Interviewer: The target is a tail fiber assembly protein from Enterobacter: MGYVYRPLTGGFYSDELEDEYRKSGTWPGFYVRVTDDDYKLLMNGQQNGKMIVPGKVPGKGLYPVLQDRPAVTGGKDAVANAEYDKIWRLSYATAAIAPLQDAVDIDEATEEERNLLLSWKKYRVALNRVDTSKAPAIEWPEKPSS

The starting minibinder is: QSDPGAEDLSLEERILGLAIDVYGAKNVSKIVTKEEIESFVKEGKGDIEKSLELLFKHLSKDVKVDPALIKKAYDIAKMLKELQ

Backbone model:
């Protein structure tokens, strides 16, 4: 459970899949290792509309950091930004669901975990239904908070 | 052992990594030796931008790649130089 970040393309790669990536020739040549805590913060920030970019971080090299997205007023760029935002919101919801679903699958989930799982799944369903062609006037569903 | 960040990588390792990202690991290993990479760094006088340019000119003789990737790699090298 670790990640590397490729500054050239902005991708994150799981250490658990390194052998598979190396077999296909896609493991990063130049990368930095990212802590699990920072990965979670980066994914959450991206879900909340920020961009992940390589930052000049002393002691860490080109470490991924959050940056505000450029303002857009409409048209093709607004739709593209909304589509990107939807993808990242869906990715965050999927990541939140996975450990809760695991707990349910092994019959060890608490009542609280089951309720939270349902909330995240409802949120993900609502996200999938968002029409990004309406950008920038989009009403995003509210992320579960508890 | 572990790679805690770009700070621990030698200049040779950094330009090799960027070359792998742009040209592919298989192509790089077939075309370039470790000794040649060290020579490019020496000729570039330890400047990552110049050293990378020399390495990419060598690789581009044999492998055609998307120029946008080359430009992005030069942007990354500039950022790494600014960290020094």
């Amino acid at each position: 459970m670790g990640y590397v970040y490729r500054p050239l393309t902005g991708g994150f790669y799981s250490d658990e899949l390194e052998d598979e990536y190396r077999k296909s020739g896609t493991w990063p040549g130049f990368y930095v290792r990212v802590t699990d805590d920072d990965y979670k913060l980066l994914m959450n920030g991206q879900q909340n509309g920020k961009m992940i970019v390589p930052g000049k971080v002393p002691g860490k090299g080109l470490y991924p950091v959050l940056q505000d997205r450029p303002a857009v007023t409409g048209g093709k760029d607004a739709v593209a930004n909304a589509e990107y935002d939807k993808i990242w919101r869906l990715s965050y919801a999927t990541a939140a669901i996975a450990p809760l679903q695991d707990a349910v699958d092994i019959d060890e989930a608490t009542e609280e975990e089951r309720n939270l799982l349902l909330s995240w799944k409802k949120y993900r369903v609502a996200l999938n239904r968002v029409d990004t062609s309406k950008a920038p006037a989009i009403e995003w569903p509210e992320k579960p908070s508890s | 052992q572990s790679d805690p960040g770009a700070e621990d990588l030698s200049l040779e390792e950094r330009i090799l990594g960027l070359a792998i990202d742009v040209y592919g690991a298989k192509n790089v290993s077939k075309i370039v030796t470790k000794e040649e990479i060290e020579s490019f760094v020496k000729e570039g006088k330890g400047d990552i931008e110049k050293s990378l340019e020399l390495l990419f000119k060598h690789l581009s003789k044999d492998v055609k790649v998307d120029p946008a990737l080359i430009k992005k790699a030069y942007d990354i090298a500039k950022m790494l130089k600014e960290l020094q």

Designer: All structures and outcomes here are computed predictions, untested by experiment.

Interviewer: The first variant carries p.Gly5Asn, p.Ala6Asn and p.Arg14Met. In the binder's N-terminal loop, Gly5 has no steady contact and Ala6 grazes target Lys60 and Gly61. Arg14, in helix 1, rests on target Phe30. Should these replacements be avoided?

Designer: No, they boost predicted binding, and this becomes the parent. Asn5 reaches target Val32 and Lys60. Asn6 meets target Phe30, Val32 and Gly61 and hydrogen-bonds to the Leu62 backbone, while Met14 keeps the Phe30 contact. A better-attached loop may explain the gain, though no replacement is isolated.

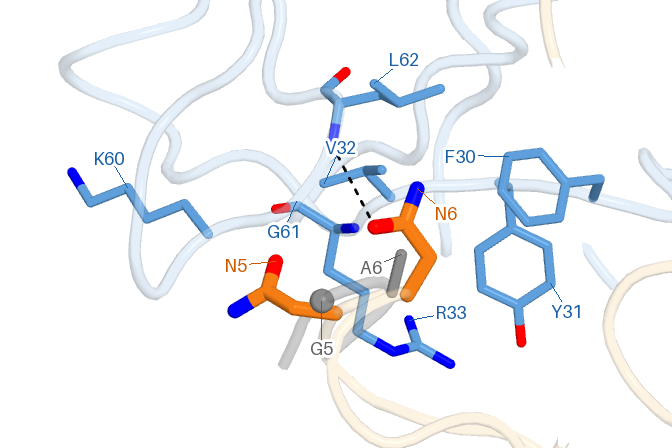
Replacements p.Gly5Asn and p.Ala6Asn, with old side chains gray, new ones orange, and target residues including Phe30, Val32 and Lys60 blue. In every panel, a dashed line is a polar contact in that particular model; the text follows the consensus of the predictions, so the two can differ.

Interviewer: Next come p.Asp3Glu, p.Leu18Phe and p.Asp21Glu. Loop residue Asp3 brushes target Tyr31 and Arg33. In helix 1, Leu18 touches target Phe30, while Asp21 salt-bridges target Arg6, touches Leu8 and hydrogen-bonds to the Gly29 and Phe30 backbone. Stronger than the parent, or weaker?

Designer: Weaker, as modelled. Glu3 makes no lasting contact, and Phe18 adds target Leu8. Glu21 keeps the salt bridge, but both it and binder Gly17 lose their hydrogen bonds to target Phe30. The larger side chains may displace helix 1.

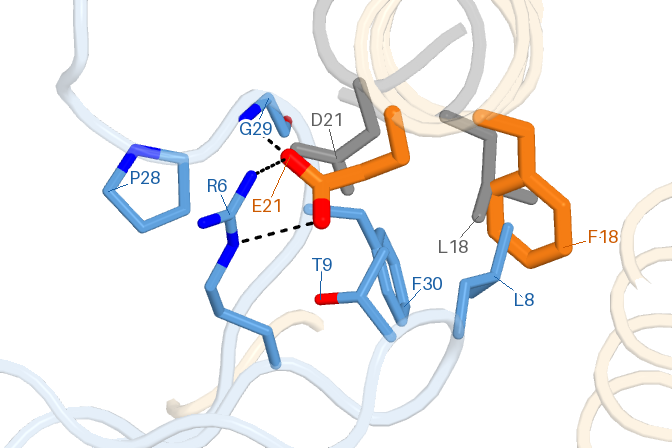
Replacements p.Leu18Phe and p.Asp21Glu beside target Arg6, Leu8, Gly29 and Phe30.

Interviewer: Now p.Asp3Ser changes that lightly engaged loop residue, and p.Ile76Leu changes a helix 5 residue lying against target Pro7, Leu8, Phe30 and Leu62. How is the favourability of binding affected?

Designer: It is predicted to go up, and both are carried forward. Ser3 has no steady partner. Leu76 trades target Phe30 for Pro54, and binder Asn6 gains hydrogen bonds to the target backbone at Arg33 and Lys60. Leucine may fit this hydrophobic patch better, though Ser3 could contribute.

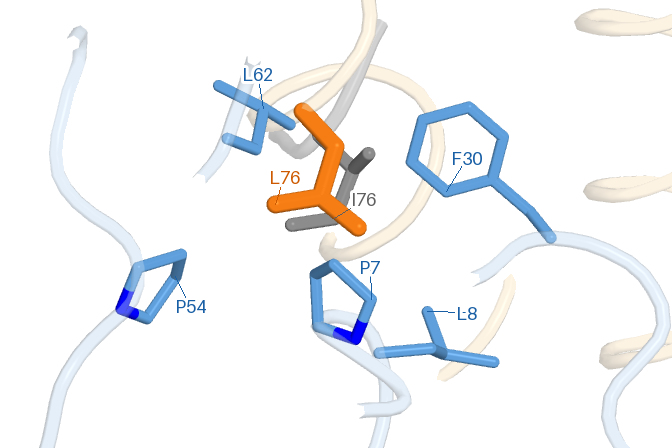
Replacement p.Ile76Leu among target Pro7, Leu8, Phe30, Pro54 and Leu62.

Interviewer: Take p.Leu9Tyr, p.Met79Leu and p.Leu80Val. Loop residue Leu9 touches target Phe30. In helix 5, Met79 meets target Lys56 and Leu62, and Leu80 spans target Phe30 and Leu62. Tell me plainly whether they help or harm.

Designer: They harm predicted binding badly. Tyr9 adds a hydrogen bond to the target's Tyr31 backbone and Leu79 keeps both partners, but Val80 no longer reaches Phe30. Binder Glu82 also loses its salt bridge to target Lys56. Shorter side chains may seat helix 5 poorly.

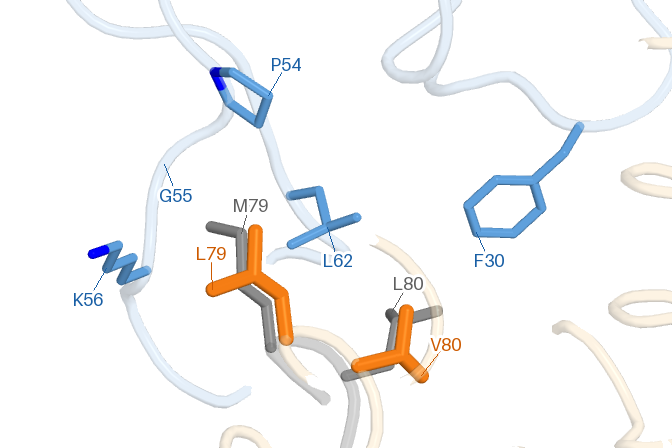
Replacements p.Met79Leu and p.Leu80Val with target Phe30, Lys56 and Leu62.

Interviewer: Binder Glu7, in the loop, touches target Gly59. How does p.Glu7Pro change binding?

Designer: It boosts computed binding and joins the parent. The proline lies against target Gly59 and Lys60. Binder Asp8 gains a hydrogen bond to the target's Arg33 backbone, and Asn6 exchanges its bonds to target Arg33 and Lys60 for one to Tyr31. Proline restricts the backbone, which plausibly holds the loop in a useful shape.

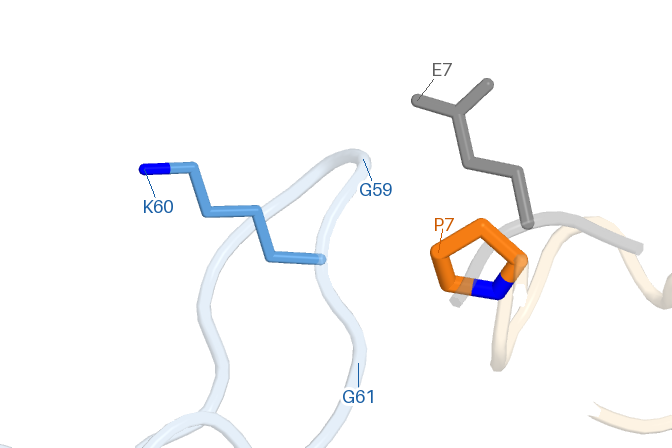
Replacement p.Glu7Pro beside target Gly59, Lys60 and Gly61.

Interviewer: Binder Asn5 now just skims target Gly61, while Asn6 bonds to target Tyr31. Should p.Asn5Pro with p.Asn6Tyr be avoided?

Designer: Yes, predicted binding drops. Pro5 finds no steady contact. Tyr6 gives up the hydrogen bond and takes over target Gly59 and Lys60 from binder Pro7, and binder Asp8 loses its hydrogen bond too. The pair seems to upset the loop's arrangement.

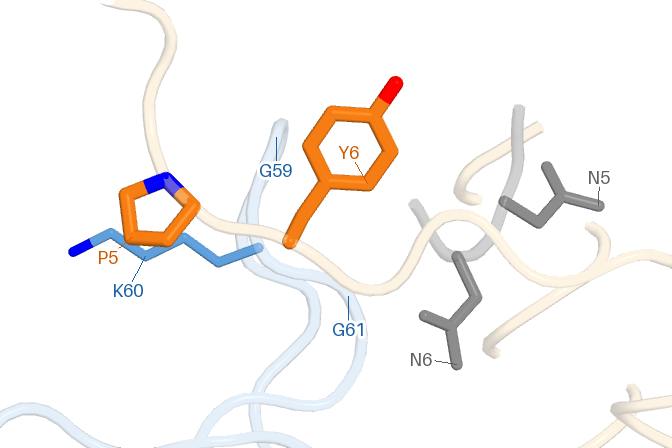
Replacements p.Asn5Pro and p.Asn6Tyr near target Gly59, Lys60 and Gly61, with the parent laid onto the new pose.

Interviewer: Binder Leu76 sits among target Pro7, Leu8, Pro54 and Leu62, and Leu80 against target Phe30 and Leu62. Do p.Leu76Phe and p.Leu80Lys make a stronger binder or a weaker one?

Designer: A far weaker one by prediction, with no reliable placement from which to read contacts. Phenylalanine may crowd the patch, or lysine may bring a charge onto a greasy surface.

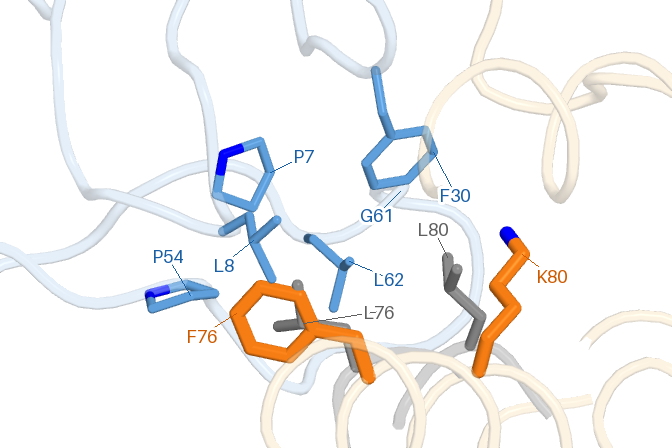
Replacements p.Leu76Phe and p.Leu80Lys with target Pro7, Leu8, Phe30 and Leu62.

Interviewer: Binder Met14 leans on target Phe30. What does p.Met14Ile do to the favourability of binding?

Designer: It goes down in the prediction. Ile14 still touches Phe30, while binder Pro7 slips off target Gly59. Isoleucine, branched near the backbone, may adapt to the ring less easily than flexible methionine.

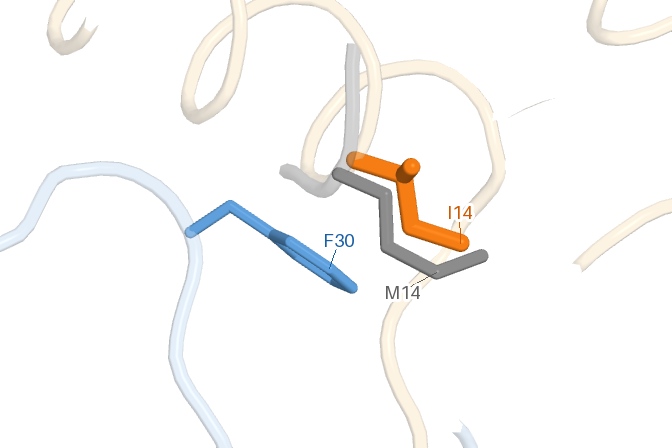
Replacement p.Met14Ile beside target Phe30.

Interviewer: Consider p.Asp21Ala, p.Leu76Phe and p.Leu80Trp. Asp21 holds target Arg6, Gly29 and Phe30, and the two leucines cover the patch around target Leu62. Help or harm?

Designer: Severe harm to expected binding, and the binder cannot be placed with confidence. Alanine cannot make aspartate's polar bonds, and two large rings may overfill the patch. Either could be responsible.

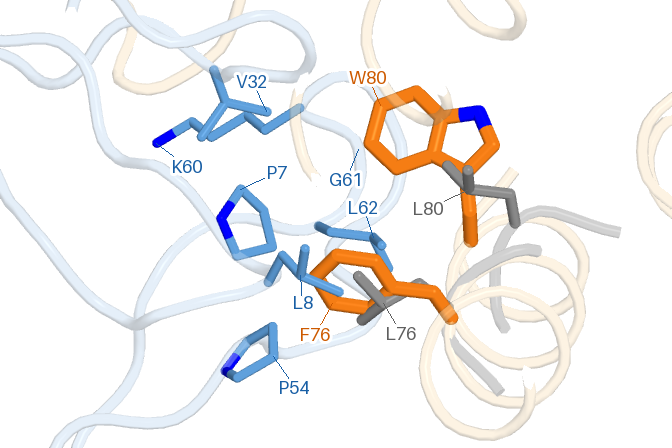
Replacements p.Leu76Phe and p.Leu80Trp, laid onto the parent's pose, near target Pro7, Leu8, Pro54 and Leu62.

Interviewer: Binder Met14 and Leu18 both touch target Phe30. Briefly, how do p.Met14Leu and p.Leu18Phe change binding?

Designer: They erode modelled binding. Both still meet Phe30, but binder Pro7 loses target Gly59 and binder Asp8 loses target Arg33. Altered packing around the ring may disturb the neighbouring loop.

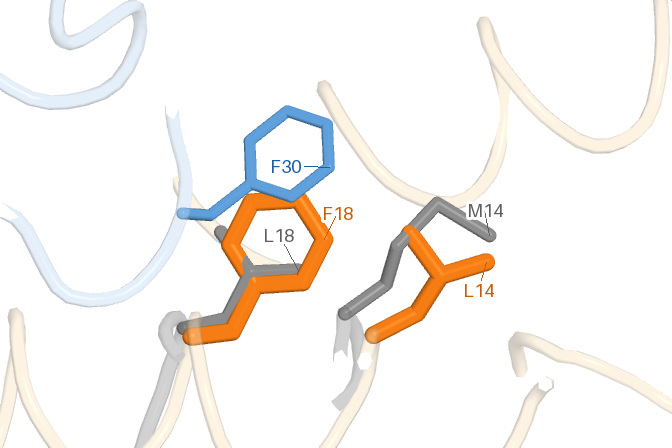
Replacements p.Met14Leu and p.Leu18Phe around target Phe30.

Interviewer: Binder Met79 lies along target Lys56 and Leu62. Should p.Met79Lys be avoided?

Designer: Yes, binding is predicted to drop. Lys79 keeps both partners, though binder Pro7 loses target Gly59. A positive charge beside Lys56 and hydrophobic Leu62 probably suits the site less than methionine does.

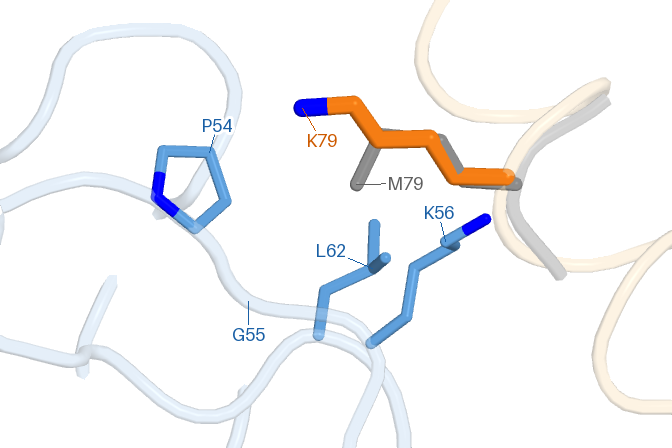
Replacement p.Met79Lys with target Pro54, Lys56 and Leu62.

Interviewer: Binder Leu9 now touches target Phe30 and Tyr31. Is the p.Leu9Trp variant stronger or weaker?

Designer: Neither; it is predicted to bind about equally, so the parent keeps leucine. Trp9 has the same partners. Binder Asn6 and Asp8 lose their hydrogen bonds, while binder Asp21 gains target Leu8 and binder Leu83 gains target Val57. The gains and losses may cancel.

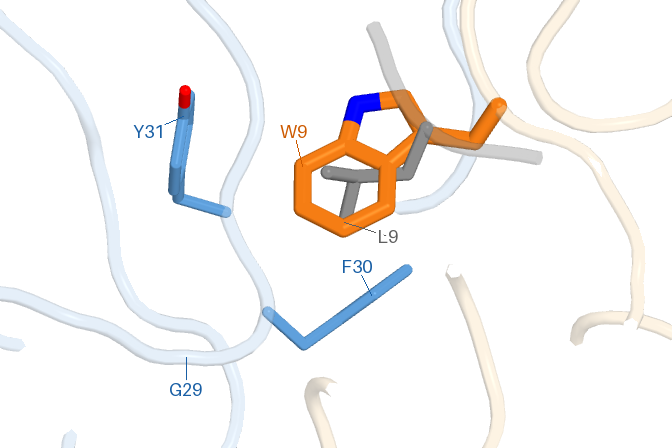
Replacement p.Leu9Trp beside target Gly29, Phe30 and Tyr31.

Interviewer: Next are p.Asp21Leu and p.Lys72Arg. Asp21 has its salt bridge and backbone bonds, and Lys72, in helix 5, touches target Leu8 and hydrogen-bonds to its backbone. How does the favourability of binding respond?

Designer: It falls sharply in the prediction, leaving no trustworthy bound structure. Leucine is close to aspartate in size but lacks the carboxylate, which is a likely cause, though Arg72 may share the blame.

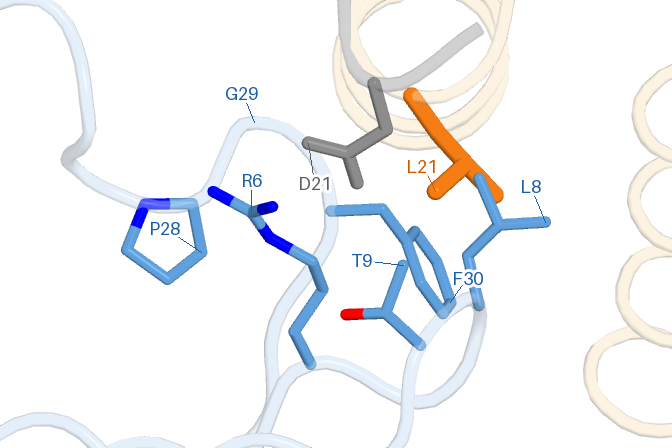
Replacement p.Asp21Leu, laid onto the parent's pose, near target Arg6, Gly29 and Phe30.

Interviewer: What about p.Leu9Gln, p.Asp21Tyr and p.Lys72Met? Leu9 meets target Phe30 and Tyr31, Asp21 grips target Arg6, Gly29 and Phe30, and Lys72 holds target Leu8. Plainly, do they help or harm?

Designer: They greatly harm predicted binding, and the placement is too uncertain to give contacts. Glutamine is less hydrophobic than leucine, and the other two remove charged hydrogen-bonding groups, so several losses may add up.

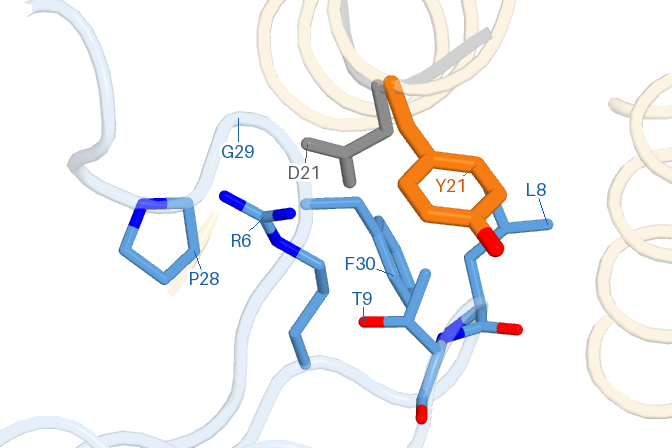
Replacement p.Asp21Tyr, laid onto the parent's pose, near target Arg6, Leu8 and Phe30.

Interviewer: Binder Ala73, in helix 5, only grazes target Leu8. In short, what does p.Ala73Pro do?

Designer: It erodes expected binding. Pro73 makes fuller contact with Leu8, while binder Pro7 loses target Gly59. Proline lacks the backbone hydrogen a helix uses for bonding, so it may strain helix 5.

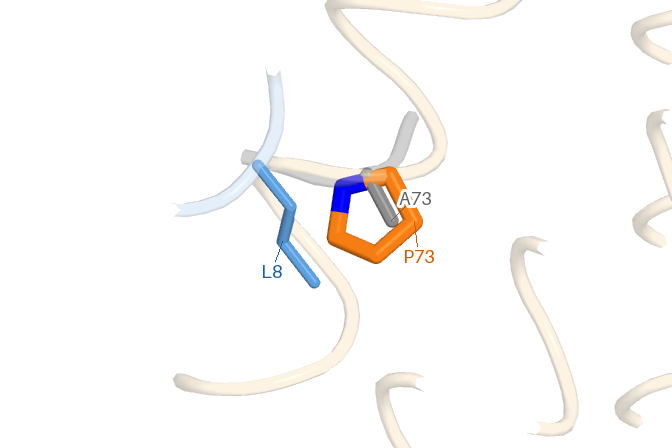
Replacement p.Ala73Pro beside target Leu8.

Interviewer: Should p.Asp21Phe be avoided? It changes only the residue bonded to target Arg6, Gly29 and Phe30.

Designer: Yes, predicted binding drops steeply, and no dependable complex emerges. Here a change at position 21 is enough by itself. Every variant replacing Asp21 fares worse, glutamate less severely than the rest, which suggests that both charge and short reach matter.

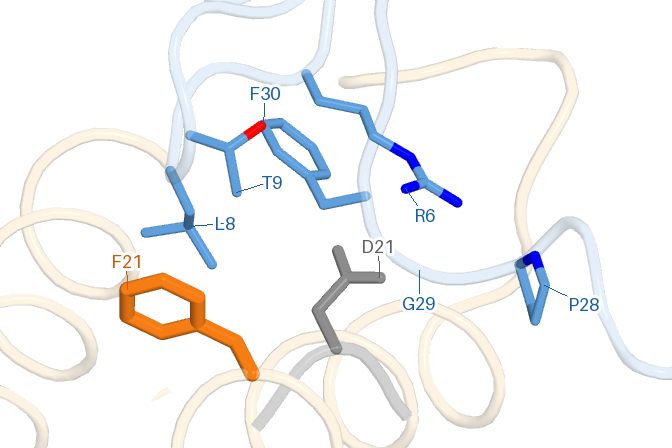
Replacement p.Asp21Phe with target Arg6, Leu8, Gly29 and Phe30.

Interviewer: Which design comes out best overall?

Designer: The one carrying p.Asp3Ser, p.Gly5Asn, p.Ala6Asn, p.Glu7Pro, p.Arg14Met and p.Ile76Leu. It is predicted to bind far better than the start, with a confidently modelled interface. Its sequence is: QSSPNNPDLSLEEMILGLAIDVYGAKNVSKIVTKEEIESFVKEGKGDIEKSLELLFKHLSKDVKVDPALIKKAYDLAKMLKELQ

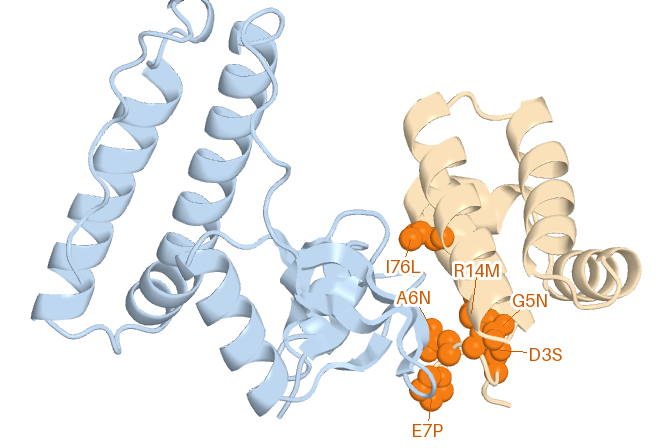
The whole final complex, with the target pale blue, the binder pale orange and side chains that differ from the start as orange spheres.

Interviewer: What does this target want from a binder?

Designer: The predictions favour aspartate at binder position 21, pairing with target Arg6 and the Gly29 and Phe30 backbone, alongside a backbone bond from binder Gly17. They favour hydrophobic side chains around target Phe30: binder Leu9, Met14, Leu18 and Leu80, with tryptophan tolerated at 9.

On helix 5, they favour Leu76, Met79 and Leu80 over the patch around target Leu62, with binder Lys72 holding target Leu8, and binder Glu82 and Leu83 meeting target Lys56. In the binder's loop, they favour Pro7, flanked by Asn6 and Asp8 bonding to the target backbone.

They disfavour replacing Asp21, and also isoleucine at 14, proline at 73 and lysine at 79. Phenylalanine at 18 or 76, Pro5 with Tyr6, and replacements of Leu80 deserve caution too, though that evidence comes only from variants with several changes.